Side-chain substitutions in a minibinder against a bacterial DUF1844 protein

The site on this bacterial DUF1844 domain-containing protein posed a mixed chemical problem. A binder had to cover nonpolar helical surface, accommodate the charged residues beside it, and fit against a proline-containing loop with exposed backbone. All structures and shifts in binding described here were computed predictions, and none was checked by experiment.

Target sequence: MNFSTFVISLSTQALMHLGEIPSPLTGNVERDFAVAKQMIDILGMLRDKSRGNLDEQEARLMEDVLYDLRMRYVEVIKKK

Starting minibinder, 86 residues: MDPIVFFLKALINYLEREVEKEDPDDKEAKKQIEEIKKLLEKYDKSGDPKYAKKVIEKLKKILPPYGGDRLFDMLLEHIKDQLENA

The predicted pose of the binder on its target:
Amino acid sequence: MNFSTFVISLSTQALMHLGEIPSPLTGNVERDFAVAKQMIDILGMLRDKSRGNLDEQEARLMEDVLYDLRMRYVEVIKKK
Amino acid sequence: MDPIVFFLKALINYLEREVEKEDPDDKEAKKQIEEIKKLLEKYDKSGDPKYAKKVIEKLKKILPPYGGDRLFDMLLEHIKDQLENA
């Protein structure tokens, strides 16, 4: 487990709980918007705590996933 | 489970569902999905990045007609770059 793979894991869990991809374990869509928000909030904390300590690849990944997941969460909640 | 394998499995499951929904008679897409599953299994067992790179290349080609996604593309490209730098 390194920083990038940890971010990928949280991003995958966020996507799963937003209902955007099925679980790799069950094959089913398993929505849980509270867990999705929790994963996104953890990613936000990681970005803030890691500021100035990421290489270019890590920083790009963090910025890209956090921006997209936050926008995606807002859109999903609006359709509820 | 390896976070890369976990993500790629989720994306393969997504692609399977989209193919069945949009064009269940697309035998070529289904053939490619089965090949992708075999490649991912080889990556999971061997750790050899060449297998994960092939999975990513095939997914990037097949996904757009079946509901490509900007975040999926960004994650796939990042994983590919990480594997090339390893």
């Amino acid at each position: 487990m390194n920083f990038s793979t940890f971010v990928i894991s949280l991003s995958t869990q966020a996507l799963m709980h937003l209902g955007e991809i099925p679980s790799p374990l069950t094959g089913n869509v398993e929505r849980d918007f509270a867990v999705a928000k929790q994963m996104i909030d953890i990613l936000g904390m990681l970005r803030d705590k890691s500021r100035g300590n990421l290489d270019e690849q890590e920083a790009r990944l963090m910025e890209d996933v956090l921006y997209d997941l936050r926008m995606r969460y807002v859109e999903v909640i609006k359709k509820k | 489970m390896d976070p890369i394998v976990f993500f790629l499995k989720a994306l393969i499951n997504y692609l399977e569902r989209e193919v069945e929904k949009e064009d269940p008679d697309d035998k070529e897409a289904k053939k490619q999905i089965e090949e992708i599953k075999k490649l991912l299994e080889k990556y999971d067992k061997s750790g050899d990045p060449k297998y994960a790179k092939k999975v990513i290349e095939k997914l990037k080609k097949i996904l757009p007609p079946y509901g490509g996604d900007r975040l999926f593309d960004m994650l796939l490209e990042h994983i590919k770059d990480q594997l090339e730098n390893a």

Binder helix 1 lay along target T5 to M16 and the loop from I21 to G27, while helix 4 faced mainly target I8, L15 and the stretch from Q57 to R72. Each mutant was made from the running best, initially the starting design.

Mutant 1. F7I/A10M/Y14I/L71M was predicted to be strongly deleterious. Binder L71 had been nested among target L15, V65, D68, L69 and R72, while F7, A10 and Y14 had covered target I8, T12 and the loop. The mutant could not be placed reliably on the target, so its contacts were unknown and no single substitution could be blamed.

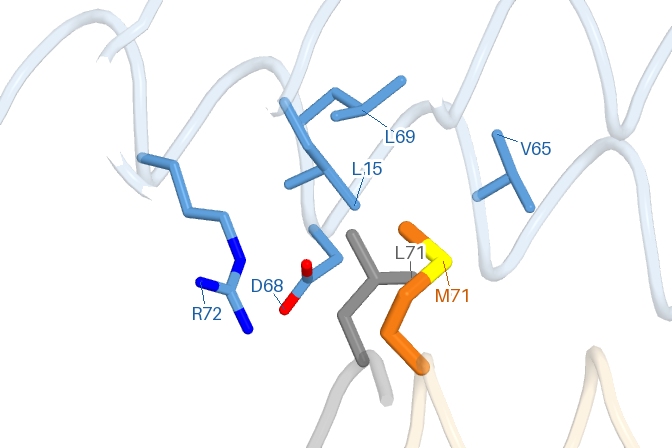
L71M near target L15, V65, D68, L69 and R72, with the old side chain gray, the new one orange and target residues blue. In every panel, a dashed line is a polar contact in that particular model; the text counts only contacts that most of the models share.

Mutant 2. P3V/F7L/A10P/D69E was far less likely to bind, by the model. No dependable bound structure emerged. Binder P3 had rested on target M1, T5 and S9, A10 had met target I21 and P24, and D69 had paired with target R72. Proline lacks a backbone NH and may have disrupted helix 1 at position 10, though it was not tested alone.

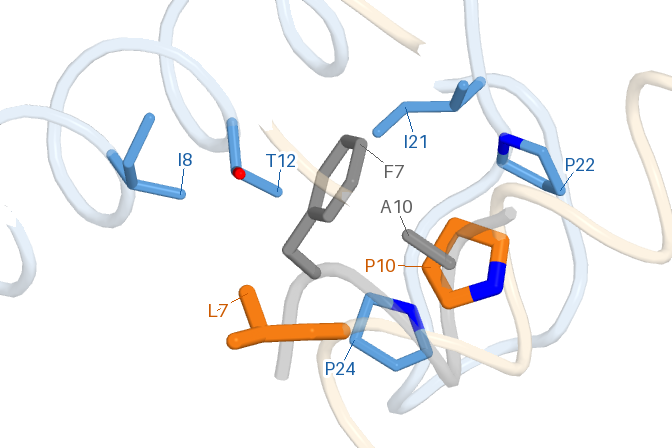
A10P and F7L with target I8, T12, I21, P22 and P24.

Mutant 3. I4L/R17G/R70K/F72L was predicted to destabilize the complex severely. Glycine gave up the contact of binder R17 with target P22 and its hydrogen bond to the G27 backbone. Binder F72 had spanned target L15 and I21, whereas leucine only grazed L15. These losses seemed the likelier causes, since position 4 still met target T5 and neither residue at position 70 made steady contact.

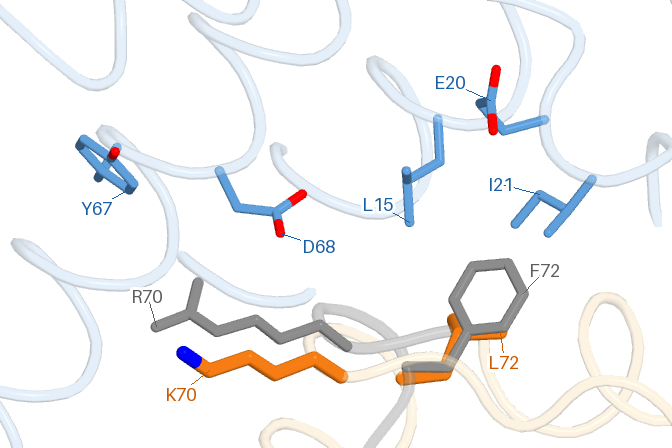
F72L and R70K with target L15, E20, I21, Y67 and D68.

Mutant 4. M74R was predicted to be beneficial. On helix 4, methionine had lain against target D64 without complementing its charge. Arginine kept that contact and added a salt bridge, the probable source of the gain. Nearby, binder H78 left target Q57 for R60 and hydrogen-bonded to D64, while helix 1 lost some contact with target T5 and I8. This mutant became the running best.

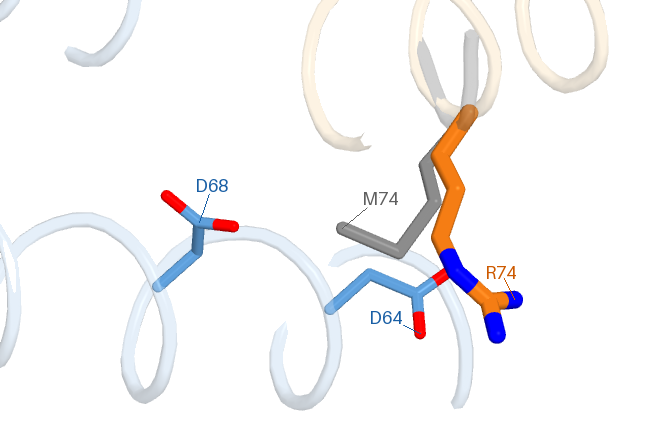
M74R with target D64 and D68.

Mutant 5. Q82N was predicted to be neutral. Late in helix 4, glutamine had leaned on target S4, and the shorter asparagine only brushed target N2, S4 and T5. The extra reach apparently mattered little in this background, and the substitution was not kept.

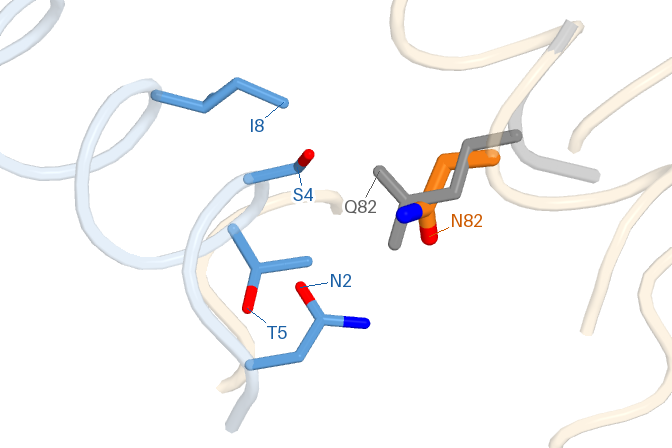
Q82N with target N2, S4, T5 and I8.

Mutant 6. For K9L/N13P/L71I/Q82R, the predicted effect was strongly deleterious. Proline removed the hydrogen bond from binder N13 to the target S23 backbone and may have distorted helix 1. Binder I71 no longer reached target V65, and L9 made only faint contact with target P24. A new salt bridge from binder R82 to target D55 was not enough to rescue the combination.

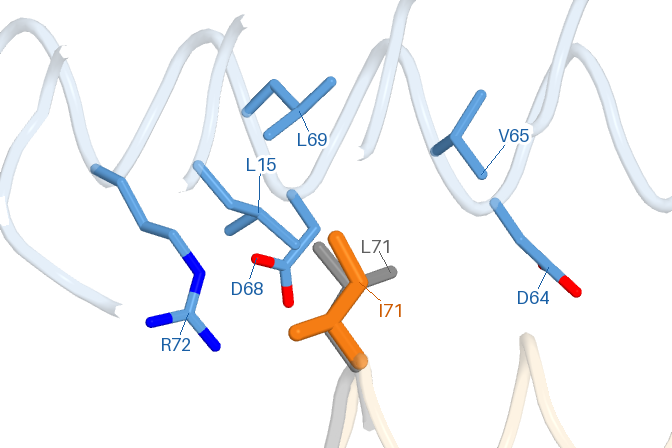
L71I with target L15, V65, D68, L69 and R72.

Mutant 7. F6M/A10V/N13H/Y14W made binding much less likely, by the model. Binder V10 reached additional surface at target T12 and M16, but M6 lost target T12 and P24, H13 lacked the hydrogen bond to target S23, and W14 lost target P22. Added bulk facing the loop may have unseated helix 1.

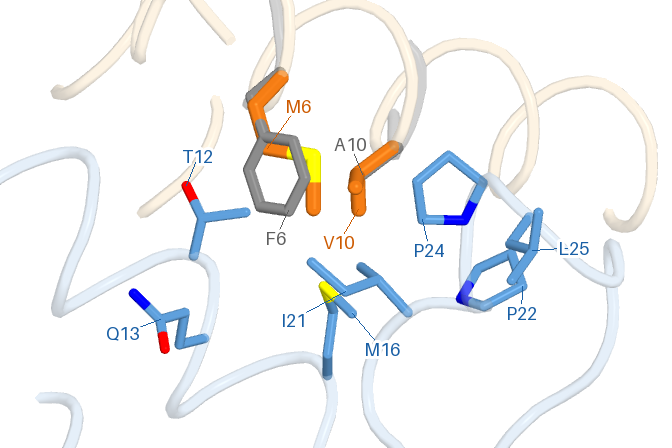
A10V and F6M with target T12, M16, I21 and P24.

Mutant 8. F6L left predicted binding about unchanged. The binder's phenyl ring had covered target T12, M16 and P24, and leucine retained only P24. The contacts did not explain this tolerance, which suggested that the ring was dispensable. The running best kept F6.

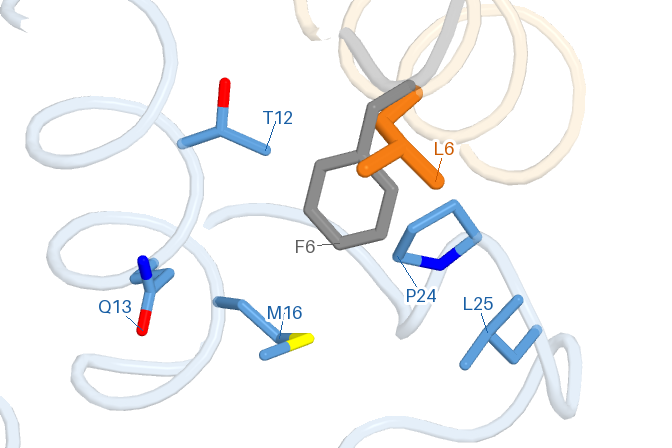
F6L with target T12, M16, P24 and L25.

Mutant 9. F72H was predicted to destabilize the complex greatly. Binder F72, on helix 4, had bridged the aliphatic side chains of target L15 and I21, but the smaller, more polar histidine scarcely reached I21. This patch seemed to need both size and hydrophobicity, consistent with the poor reach of leucine in mutant 3.

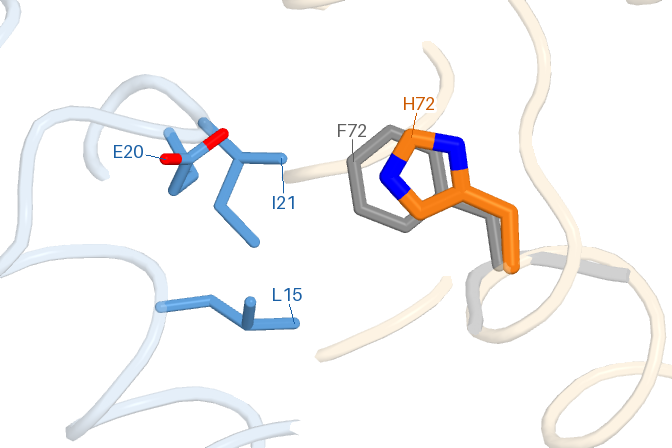
F72H with target L15, E20 and I21.

Mutant 10. F6M/L71W/R74I/I79M was predicted to be highly deleterious. No trustworthy placement on the target was obtained. Isoleucine could not reproduce the salt bridge from binder R74 to target D64, and tryptophan may have overfilled the space around L71. The replacement of binder F6, or of I79 beside target I8, could also have contributed.

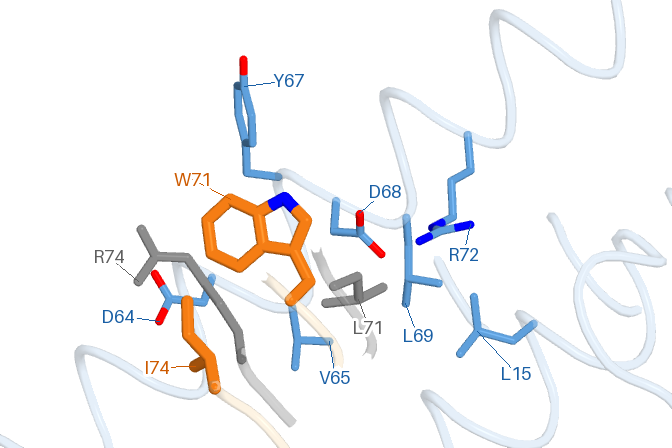
L71W and R74I with target L15, D64, V65, D68 and R72.

Mutant 11. A10S/N13K/L71Y/H78T was much less likely to bind, by the model. Binder S10 gained a hydrogen bond to the target P22 backbone, and Y71 gained one to target S11. However, position 71 lost target L69 and R72, binder F72 lost target L15, and the hydrogen bonds of binder N13 and H78 disappeared. Burying polar groups costs them their water, and the new bonds probably could not repay both that and the lost packing.

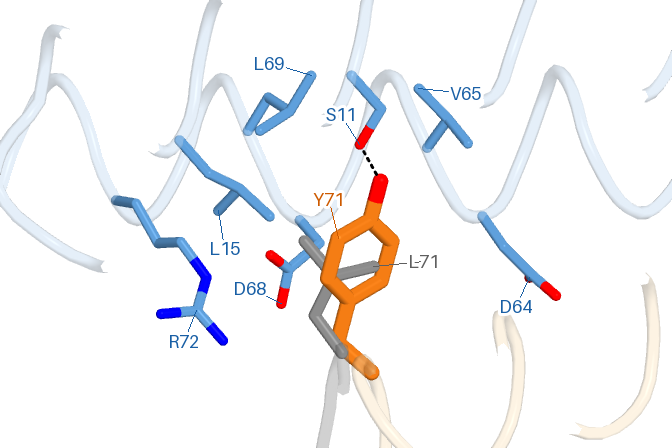
L71Y with target S11, L15, V65, D68, L69 and R72.

Mutant 12. L75A was predicted to be strongly destabilizing. Binder L75 had only skimmed target L15, L61 and V65, and alanine made no lasting contact. Such light contacts hardly explained so large an effect. Because contacts also shifted at binder F7 and Y14, the leucine may have filled space that kept helices 1 and 4 properly seated.

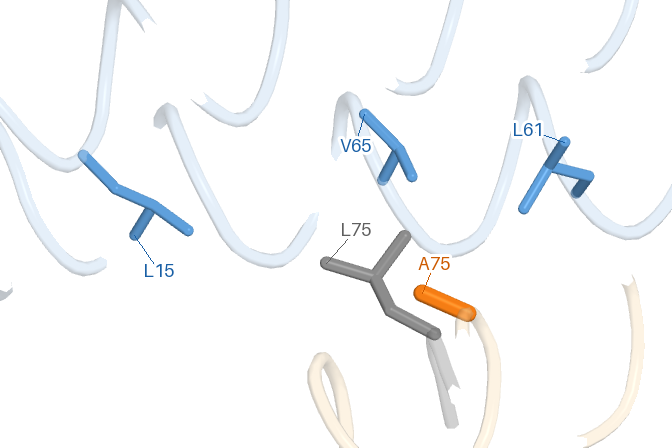
L75A with target L15, L61 and V65.

Mutant 13. D69G carried a large predicted penalty. In the loop before helix 4, binder D69 had formed a salt bridge with target R72 while lying near the like-charged target E20. Glycine removed both interactions, and the backbone of binder G68 hydrogen-bonded to R72 instead. The salt bridge apparently outweighed the repulsion, although greater loop flexibility could also have hurt.

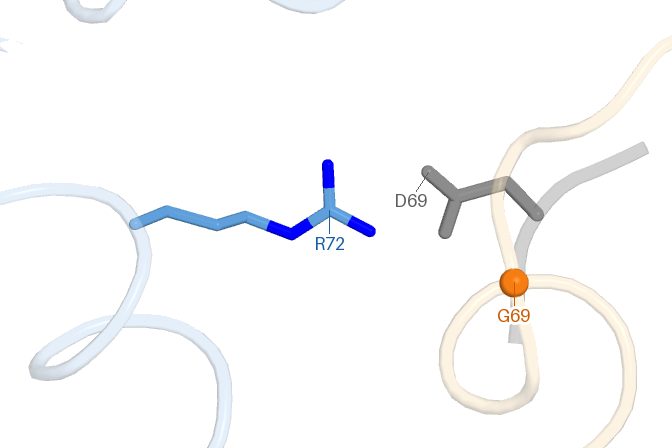
D69G with target R72.

Mutant 14. N13R/Y14H/K60R/H78A was predicted to stabilize the complex. Binder R13 hydrogen-bonded to the backbone of target P24 in place of S23, H14 stayed against target I21 and P22, and binder position 60, on helix 3, made no steady contact. Binder A78 gave up the hydrogen bond to target D64 and sat against target I8 and L61. The small side chain may have let helix 4 settle closer, since binder R74, L75 and Q82 gained contacts with target L61, S11 and N2, respectively. All four substitutions entered the running best, with their individual contributions unresolved.

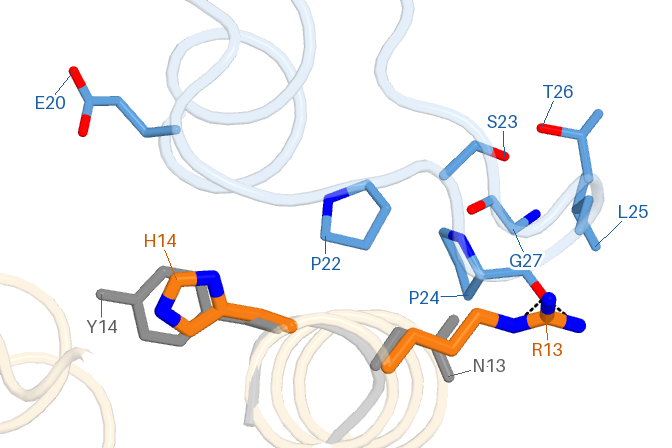
N13R and Y14H with target P22, S23, P24 and G27.

Mutant 15. The reversion R13N was predicted to be neutral. Asparagine returned to target P22 and the S23 backbone, giving up target P24 and G27. Either way of holding the loop seemed adequate, so the preceding gain probably came from among Y14H, K60R and H78A. The running best kept R13.

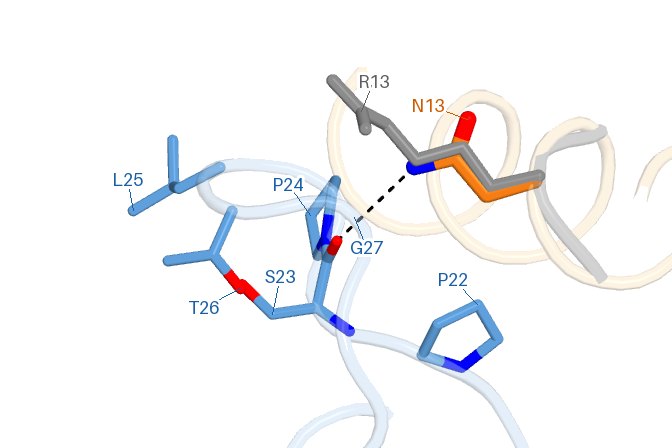
R13N with the target loop from P22 to G27.

Mutant 16. M1L/K9R/R74G/L75I was predicted to be deleterious. Glycine at binder position 74 lost the salt bridge to target D64 and the contact with L61, while binder I75 kept target I8 but lost S11. Binder positions 1 and 9 had been marginal to the interface. The helix 4 substitutions were therefore the likelier cause, in line with mutant 4, and the mutant was set aside.

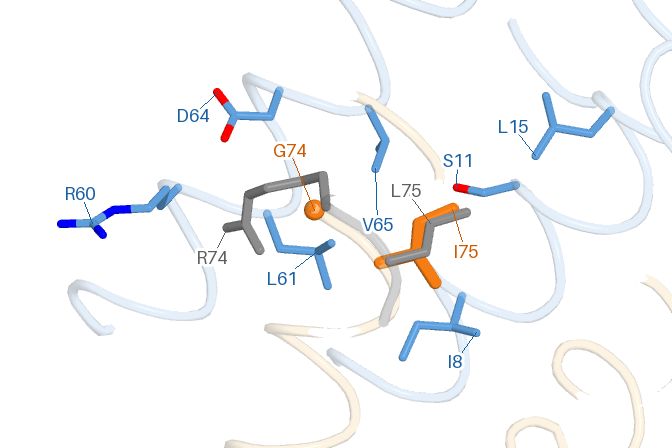
L75I and R74G with target I8, S11, L61 and D64.

The best design overall was mutant 14, which carried N13R/Y14H/K60R/M74R/H78A relative to the start and was predicted to bind better, with a confidently modelled interface.

Final sequence: MDPIVFFLKALIRHLEREVEKEDPDDKEAKKQIEEIKKLLEKYDKSGDPKYAKKVIEKLRKILPPYGGDRLFDRLLEAIKDQLENA

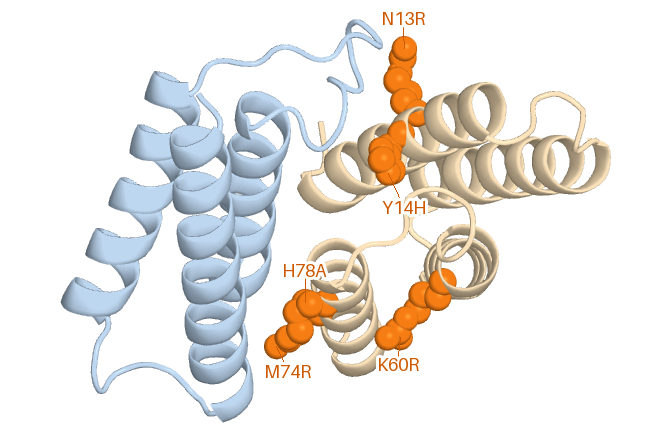
The final complex, with the target pale blue, the binder pale orange and side chains that differ from the start as orange spheres.

The predictions favored a hydrophobic center on binder helix 4: phenylalanine at 72 across target L15 and I21, and leucine at 75 near target I8 and S11. Leucine at 71 also appeared well suited, although it was only ever replaced alongside other residues. Around this center they favored complementary charges, with binder D69 facing target R72 and binder R74 facing target D64. Alanine at 78 fitted against target I8 and L61, but its benefit was never isolated.

On helix 1, the better-predicted designs kept F7 against target T12, a small A10 against the loop, and asparagine or arginine at 13 to hydrogen-bond with the loop backbone. Binder position 6 tolerated leucine, as position 82 on helix 4 tolerated asparagine. The predictions argued against smaller or more polar side chains in the hydrophobic center and against removing either salt bridge. Less directly, they disfavored proline or glycine within the contacting helices and new polar contacts gained at the expense of nonpolar packing.